Designing a minibinder against Pyrobaculum aerophilum peptidyl-tRNA hydrolase

The surface in question, on peptidyl-tRNA hydrolase from Pyrobaculum aerophilum, consists of the exposed face of a helix, parts of the neighboring strands, and a proline-rich loop. The binder is a helical miniprotein of 92 residues. Every structure and outcome here is computed, and none was measured experimentally.

Target sequence: MDVKMTIAIRGDLKISCGKAAAQAGHAAVECVLAAMGDAKWRKWLDQWLEEGQKKIVLTADDAAHLYQLHERAKSLGLPTAVVIDAGLTELPPGTPTAICVGPAPDELVDKVTGSLKLYK

Starting binder: SEEEKRRTEAAKAGFVASAEKLRKEFSPLLNAAERREQGRLHHEILLAVTSADVSVEEVQALVRRLAREHPAVRPYLRAVLKEVGKMKAAMQ

The target's helix presents A63, A64, Y67, Q68, H70 and E71, its strands R10, V82 and I84, and its loop P92 through P96. Mutations are always in the binder, and the partners a binder residue touches are always the target's. Each trial is built on, and compared with, the best design so far.

1. T50F changes a threonine on the binder's second helix, with no reliable contacts because the starting design cannot be placed confidently on the target. The mutant ranks far better and is carried forward. F50 lies against A64, Y67 and Q68. Alanine leaves room beside the tyrosine, and a phenyl ring probably covers this shallow patch as a small, polar threonine cannot.

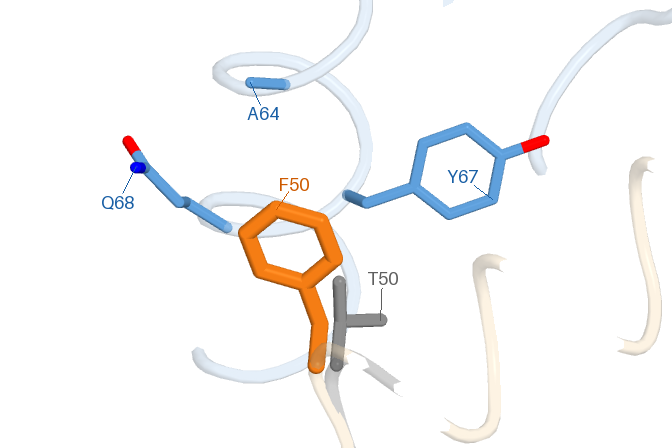
T50F with target A64, Y67 and Q68, showing the old side chain in gray, the new in orange and target residues in blue. The close-ups each come from a single predicted structure, whose polar contacts are dashed; some don't hold up in repeat predictions, and the text doesn't count them.

2. R23N+H43F+L46F+F50L replaces an arginine hydrogen-bonded to T95 and the P93 backbone, plus three residues touching Y67. Of these, H43 also hydrogen-bonds to Y67 and contacts V82 and I84, while F50 reaches A64 and Q68. Computed binding goes down sharply, and no dependable pose remains. Losing both the histidine's bond and the ring at 50 is a plausible cause, though neither is isolated.

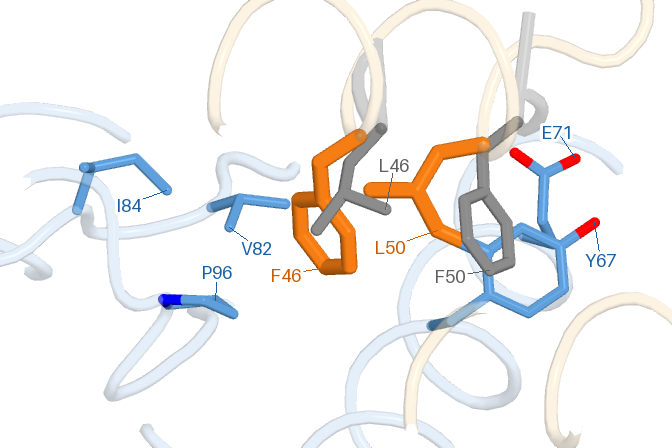
F50L and L46F with target Y67, E71, V82, I84 and P96.

3. In L46N+S51D+A52S, the old leucine rests on Y67, while in the binder's loop S51 grazes E71 and A52 hydrogen-bonds to it through the backbone. The design ranks about the same and is not kept. N46 still touches Y67, S52 adds a hydrogen bond to E71, and binder E9 gains one to Q68. D51 forms a salt bridge with K74 but sits near E71, so attraction and repulsion may cancel.

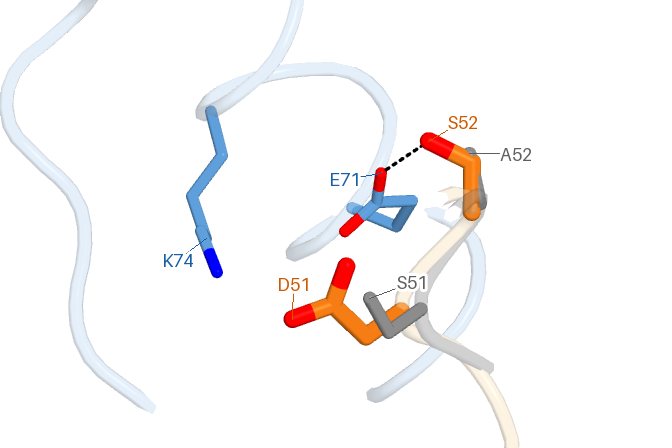
S51D and A52S with target E71 and K74.

4. L46N alone puts an amide where leucine meets Y67. Computed binding is essentially unchanged, so the mutation is set aside. Asparagine keeps the contact, although binder R23 stops leaning on T95. Position 46 apparently need not be hydrophobic.

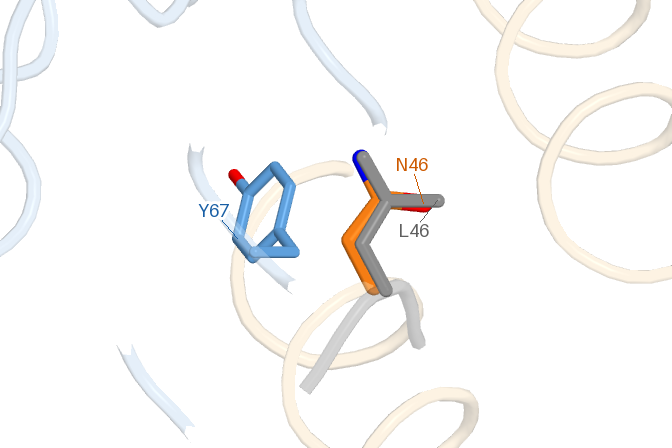
L46N beside target Y67.

5. R23Y+L46V+L47V+A52D alters the arginine at P93 and T95, both leucines on Y67, and the alanine at E71. The combination is computed to be strongly unfavorable. Y23 retains the P93 backbone bond and both valines still reach Y67, but D52 brings a negative charge next to E71. Repulsion could contribute, as could valine's shorter reach and poor fit in helices.

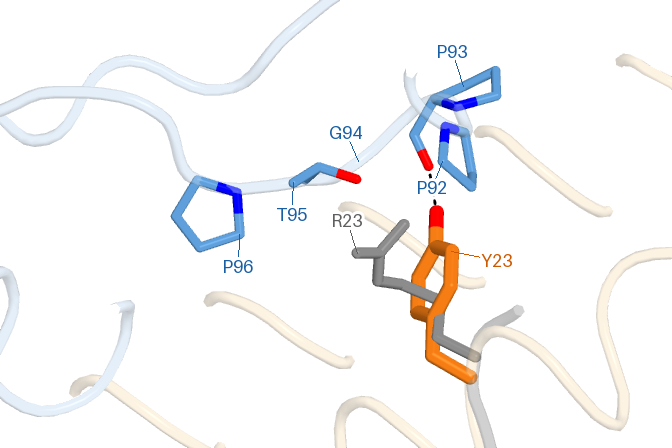
R23Y with the target loop from P92 to P96.

6. R23W+H42Y+A52N changes the same arginine and alanine, along with a histidine that skims G94 and P96. The ranking hardly moves. W23 lies on P92 and G94, Y42 meets P96, and N52 hydrogen-bonds to E71 and S75. These gains may be offset by losing the arginine's bonds and by binder E20 approaching the similarly charged D12.

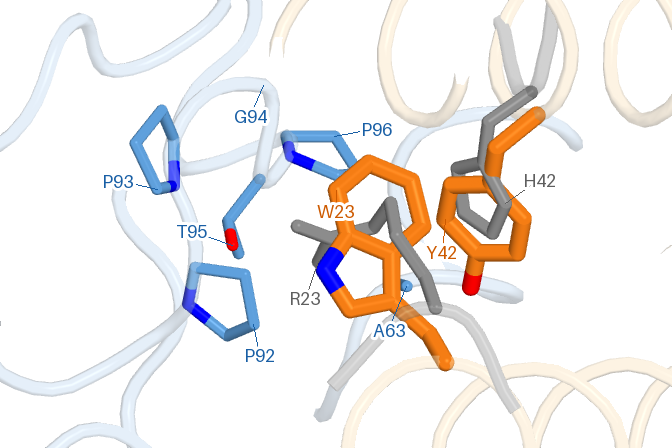
R23W and H42Y with target A63 and P92 through P96.

7. V16I+L47V+A52N involves a first-helix valine on A63 and A64, a leucine on Y67, and the alanine at E71. It is predicted to diminish binding. Yet I16 adds Y67, V47 adds H70, and N52 makes another bond to E71, so the contacts explain little beyond binder R23 easing off T95. L47V, shared with trial 5, is a suspect.

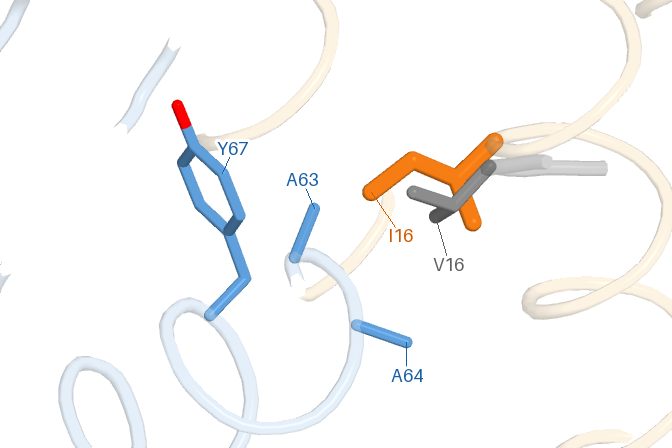
V16I with target A63, A64 and Y67.

8. Before A13S+S27N+R35Q+L46N, A13 just brushes A64, S27 has no lasting partner, R35 grazes P93, and L46 touches Y67. The modelled interface improves, making this the best design so far. S13 and binder E9 hydrogen-bond to Q68, Q35 settles on P93, and N27 lightly touches P92, while binder R23 lets go of T95. Since L46N alone was neutral, the benefit may come from the contacts at Q68 or P93.

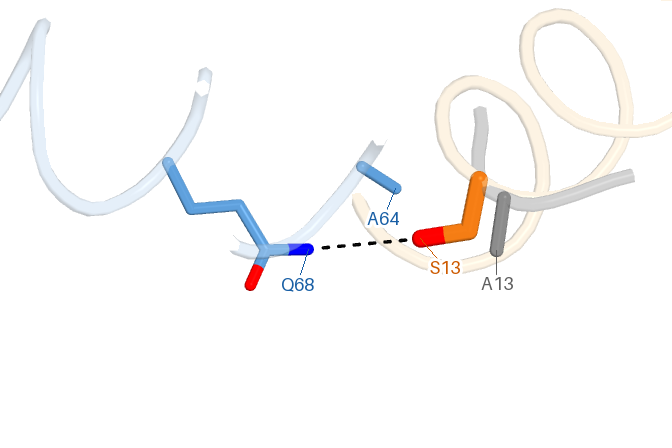
A13S with target A64 and Q68.

9. R23F+Q35W+H42V+A52K replaces the arginine, now bonded to the P93 and G94 backbone, the glutamine on P93, the histidine near G94 and P96, and the alanine at E71. Computed binding stays level. F23 and W35 both cover P92 and P93, V42 is out of steady reach, and binder S13 loses its Q68 bond. Aromatic rings suit proline surfaces, but here they seem only to make up for what is lost.

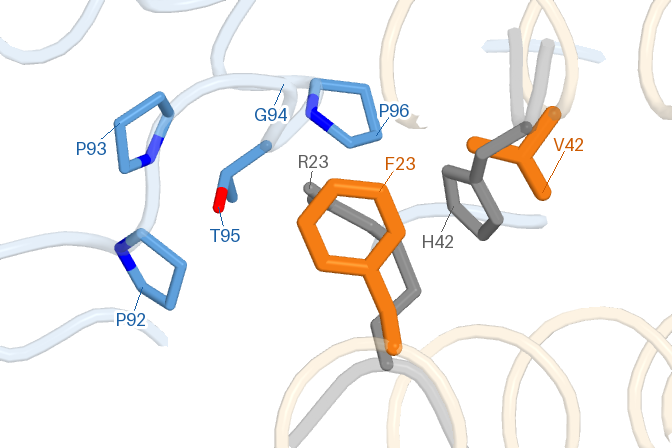
R23F and H42V with target P92 through P96.

10. R23F+N46W+L47H changes that loop-bound arginine and two neighbors resting on Y67. It ranks far worse. F23 meets P93 and G94, and W46 spreads over A63, Y67 and P96. H47 leaves Y67 for H70 and K74, and binder H43 loses I84. R23F was tolerated in trial 9, so disturbed packing around Y67 is the likelier explanation.

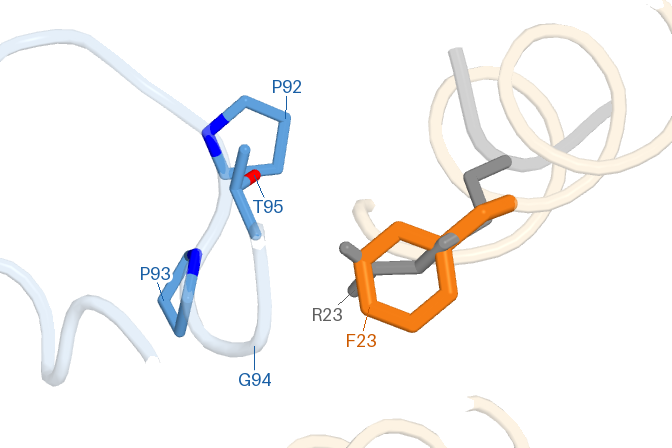
R23F with target P92 through T95.

11. R23G+N27F+F50R affects the arginine at P93 and G94, the asparagine near P92, and the ring on A64, Y67 and Q68. The modelled interface deteriorates badly. F27 covers P92 and P93, and R50 touches Y67 and pairs with E71. However, binder H43 and L47 no longer pack against Y67, and A52 loses its backbone bond. An exposed salt bridge probably cannot replace the ring, and glycine may also weaken the first helix.

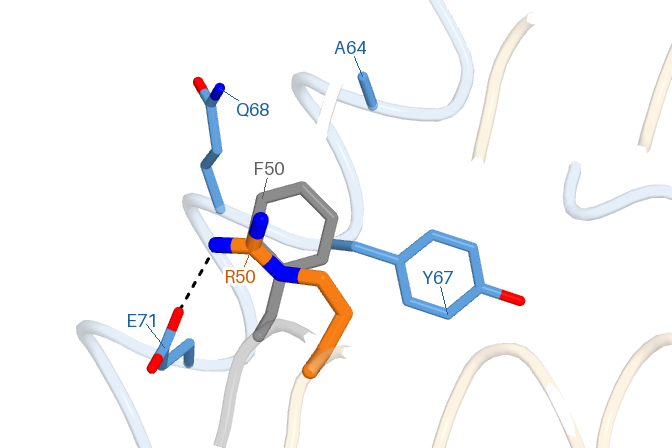
F50R with target A64, Y67, Q68 and E71.

12. R23M+G39H+H42K+L47F changes the same arginine, a glycine skimming P93 and G94, the histidine near G94 and P96, and a leucine on Y67. Computed binding drops steeply, and the binder can no longer be placed reliably. With no contacts to read, crowding by the larger side chains at 39 and 47 is only a guess.

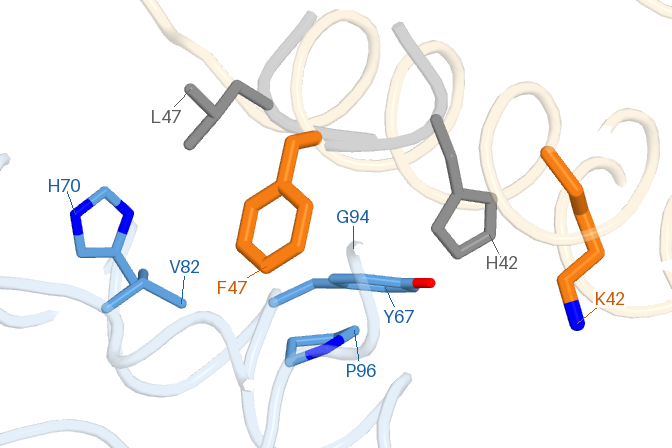
L47F and H42K with target Y67, H70, V82, G94 and P96.

13. V16I+R23L+Q35L+A52K spans the site: V16 touches A63 and A64, R23 and Q35 meet the proline-rich loop, and A52 bonds to E71. The set is computed to be neutral. I16 adds Y67, L23 rests on G94, L35 keeps P93, and K52 preserves the backbone bond. Binder K24 and N27 gain loop contacts, perhaps balancing the bonds lost at 13 and 23. Tolerance of V16I here strengthens the case against L47V in trial 7.

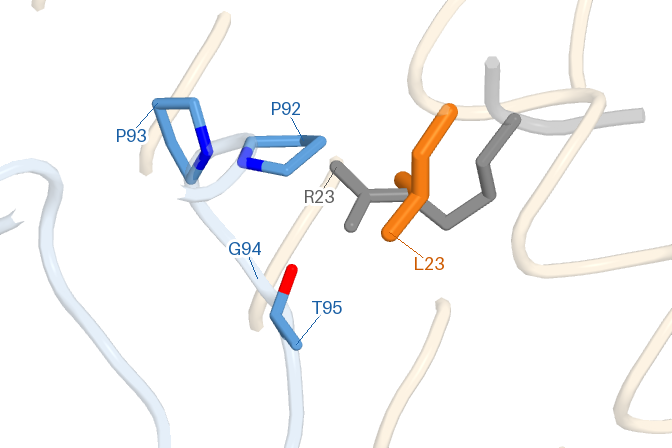
R23L with target P92 through T95.

14. In E9L+V16F+N46Y+S51H, the outgoing E9 bonds to Q68, V16 sits on A63 and A64, N46 touches Y67, and S51 grazes E71. This is predicted to diminish binding greatly. F16 and Y46 both contact Y67, L9 and H51 scarcely reach the target, and binder S13 and Q35 lose their partners. The added rings may crowd Y67 and shift the binder, as a large residue at 46 may have in trial 10.

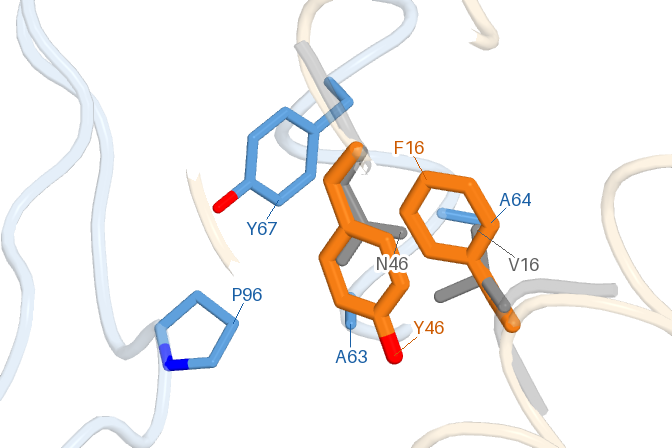
V16F and N46Y with target A63, A64, Y67 and P96.

15. Q35L+F50W+S51E+A52Q replaces the glutamine on P93, the phenylalanine on A64, Y67 and Q68, and both loop residues by E71. It ranks worse. W50 trades A64 for E71, Q52 bonds to E71 without the former backbone link, and binder E9 and S13 lose their Q68 bonds. E51 pairs with K74, but binder E9 and E20 approach acidic target residues. Tryptophan may be too large to sit where phenylalanine does.

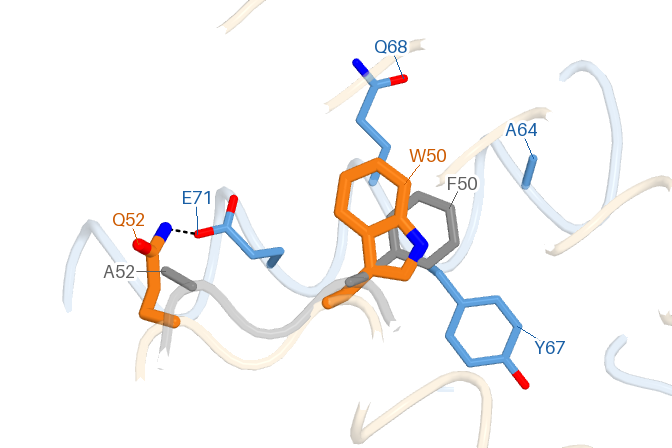
F50W and A52Q with target A64, Y67, Q68 and E71.

16. E9L+R23L+D53E swaps the glutamate bonded to Q68, the arginine bonded to the P93 and G94 backbone, and an aspartate without a steady partner. Computed binding goes up, and all three mutations are carried forward. L9 lies against Q68 and L23 against P92 and G94, while E53 stays free and binder S13 loses its Q68 bond. Nonpolar contact may be worth more here than hydrogen bonds that compete with water, though no mutation can be credited alone.

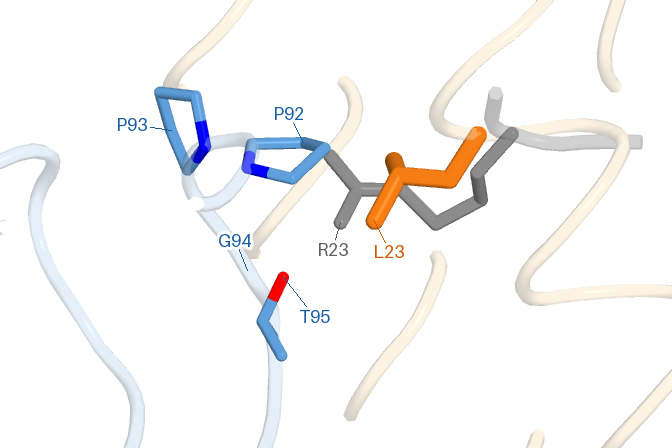
R23L beside target P92, P93, G94 and T95.

17. K5E reverses the charge of a first-helix residue with no lasting target contact. The modelled interface is about as good as before, and K5 stays. E5 also finds no partner, which likely explains the indifference, although binder L23 loses G94.

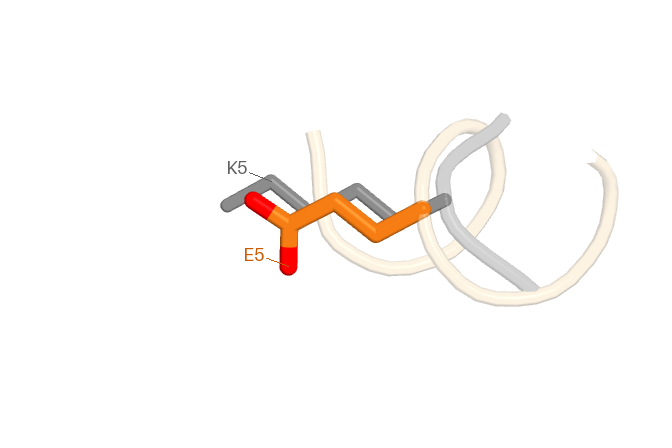
K5E, with no target residue near enough to draw.

18. S13W+K24N+R36Y changes a serine brushing A64, a lysine lying on P92, and an arginine grazing P93. It ranks level with the best design so far and is not adopted. W13 touches D61, D62, A64 and H65 and hydrogen-bonds to Q68, N24 keeps P92, and Y36 reaches A86 and P93. Binder L23 loses G94, but the contacts do not explain why the broader footprint earns nothing.

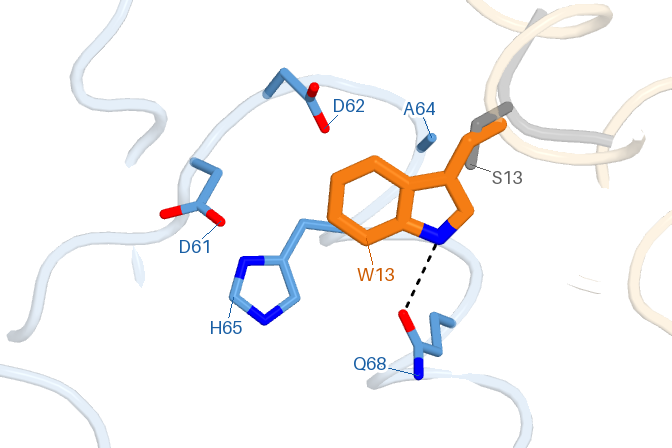
S13W with target D61, D62, A64, H65 and Q68.

19. E3A+S51D+A52S changes a glutamate lacking steady contacts and the two loop residues beside E71. Computed binding shows no real change, and the mutations are not kept. A3 has no partner, and S52 adds a bond to E71. As in trial 3, D51 pairs with K74 while close to E71, so the charges may again offset each other.

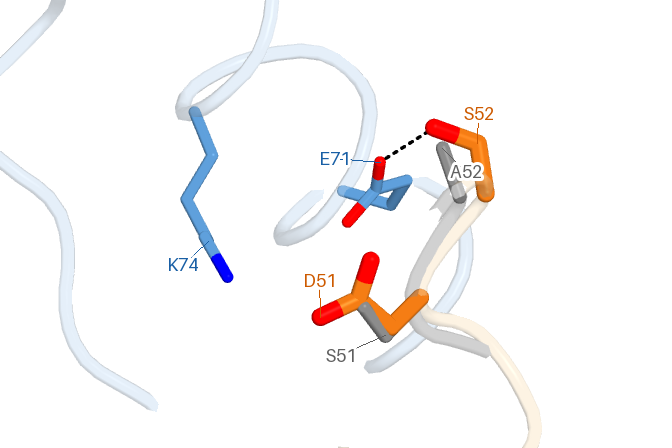
S51D and A52S beside target E71 and K74.

The best design overall comes from trial 16 and carries E9L+A13S+R23L+S27N+R35Q+L46N+T50F+D53E. It ranks far better than the start, and its interface is predicted with confidence.

Final binder: SEEEKRRTLAAKSGFVASAEKLLKEFNPLLNAAEQREQGRLHHEINLAVFSAEVSVEEVQALVRRLAREHPAVRPYLRAVLKEVGKMKAAMQ

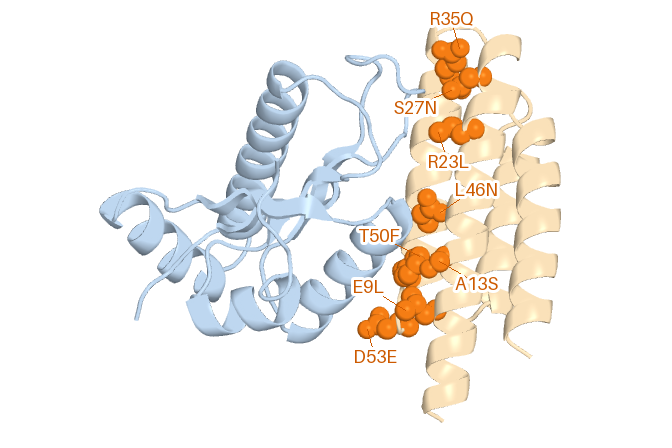
The final complex, with the target pale blue, the binder pale orange, and side chains that differ from the start as orange spheres.

The predictions favor a binder that fits closely around target Y67. The clearest preference is phenylalanine at binder position 50, covering A64, Y67 and Q68. Threonine there ranks lower, as do combinations containing leucine, arginine or tryptophan. Binder L47 also rests on Y67, and every set replacing it ranks worse. H43 bonds to that tyrosine and reaches V82 and I84, though its contribution was never isolated. Modest side chains suit position 46 (leucine or asparagine) and position 16 (valine, perhaps isoleucine).

Around this core, the favored design puts L9 on Q68, L23 and K24 on P92, and Q35 on P93. It also has a salt bridge from binder E20 to R10, which no mutation tested, and a backbone hydrogen bond from A52 to E71. On the less certain evidence of combined mutations, the predictions argue against aromatic bulk at 16, 46 or 47 and an acid at 52. An aspartate at 51, near both E71 and K74, brings no computed gain, and extra contacts at the rim do not appear to repay a disturbed fit around Y67.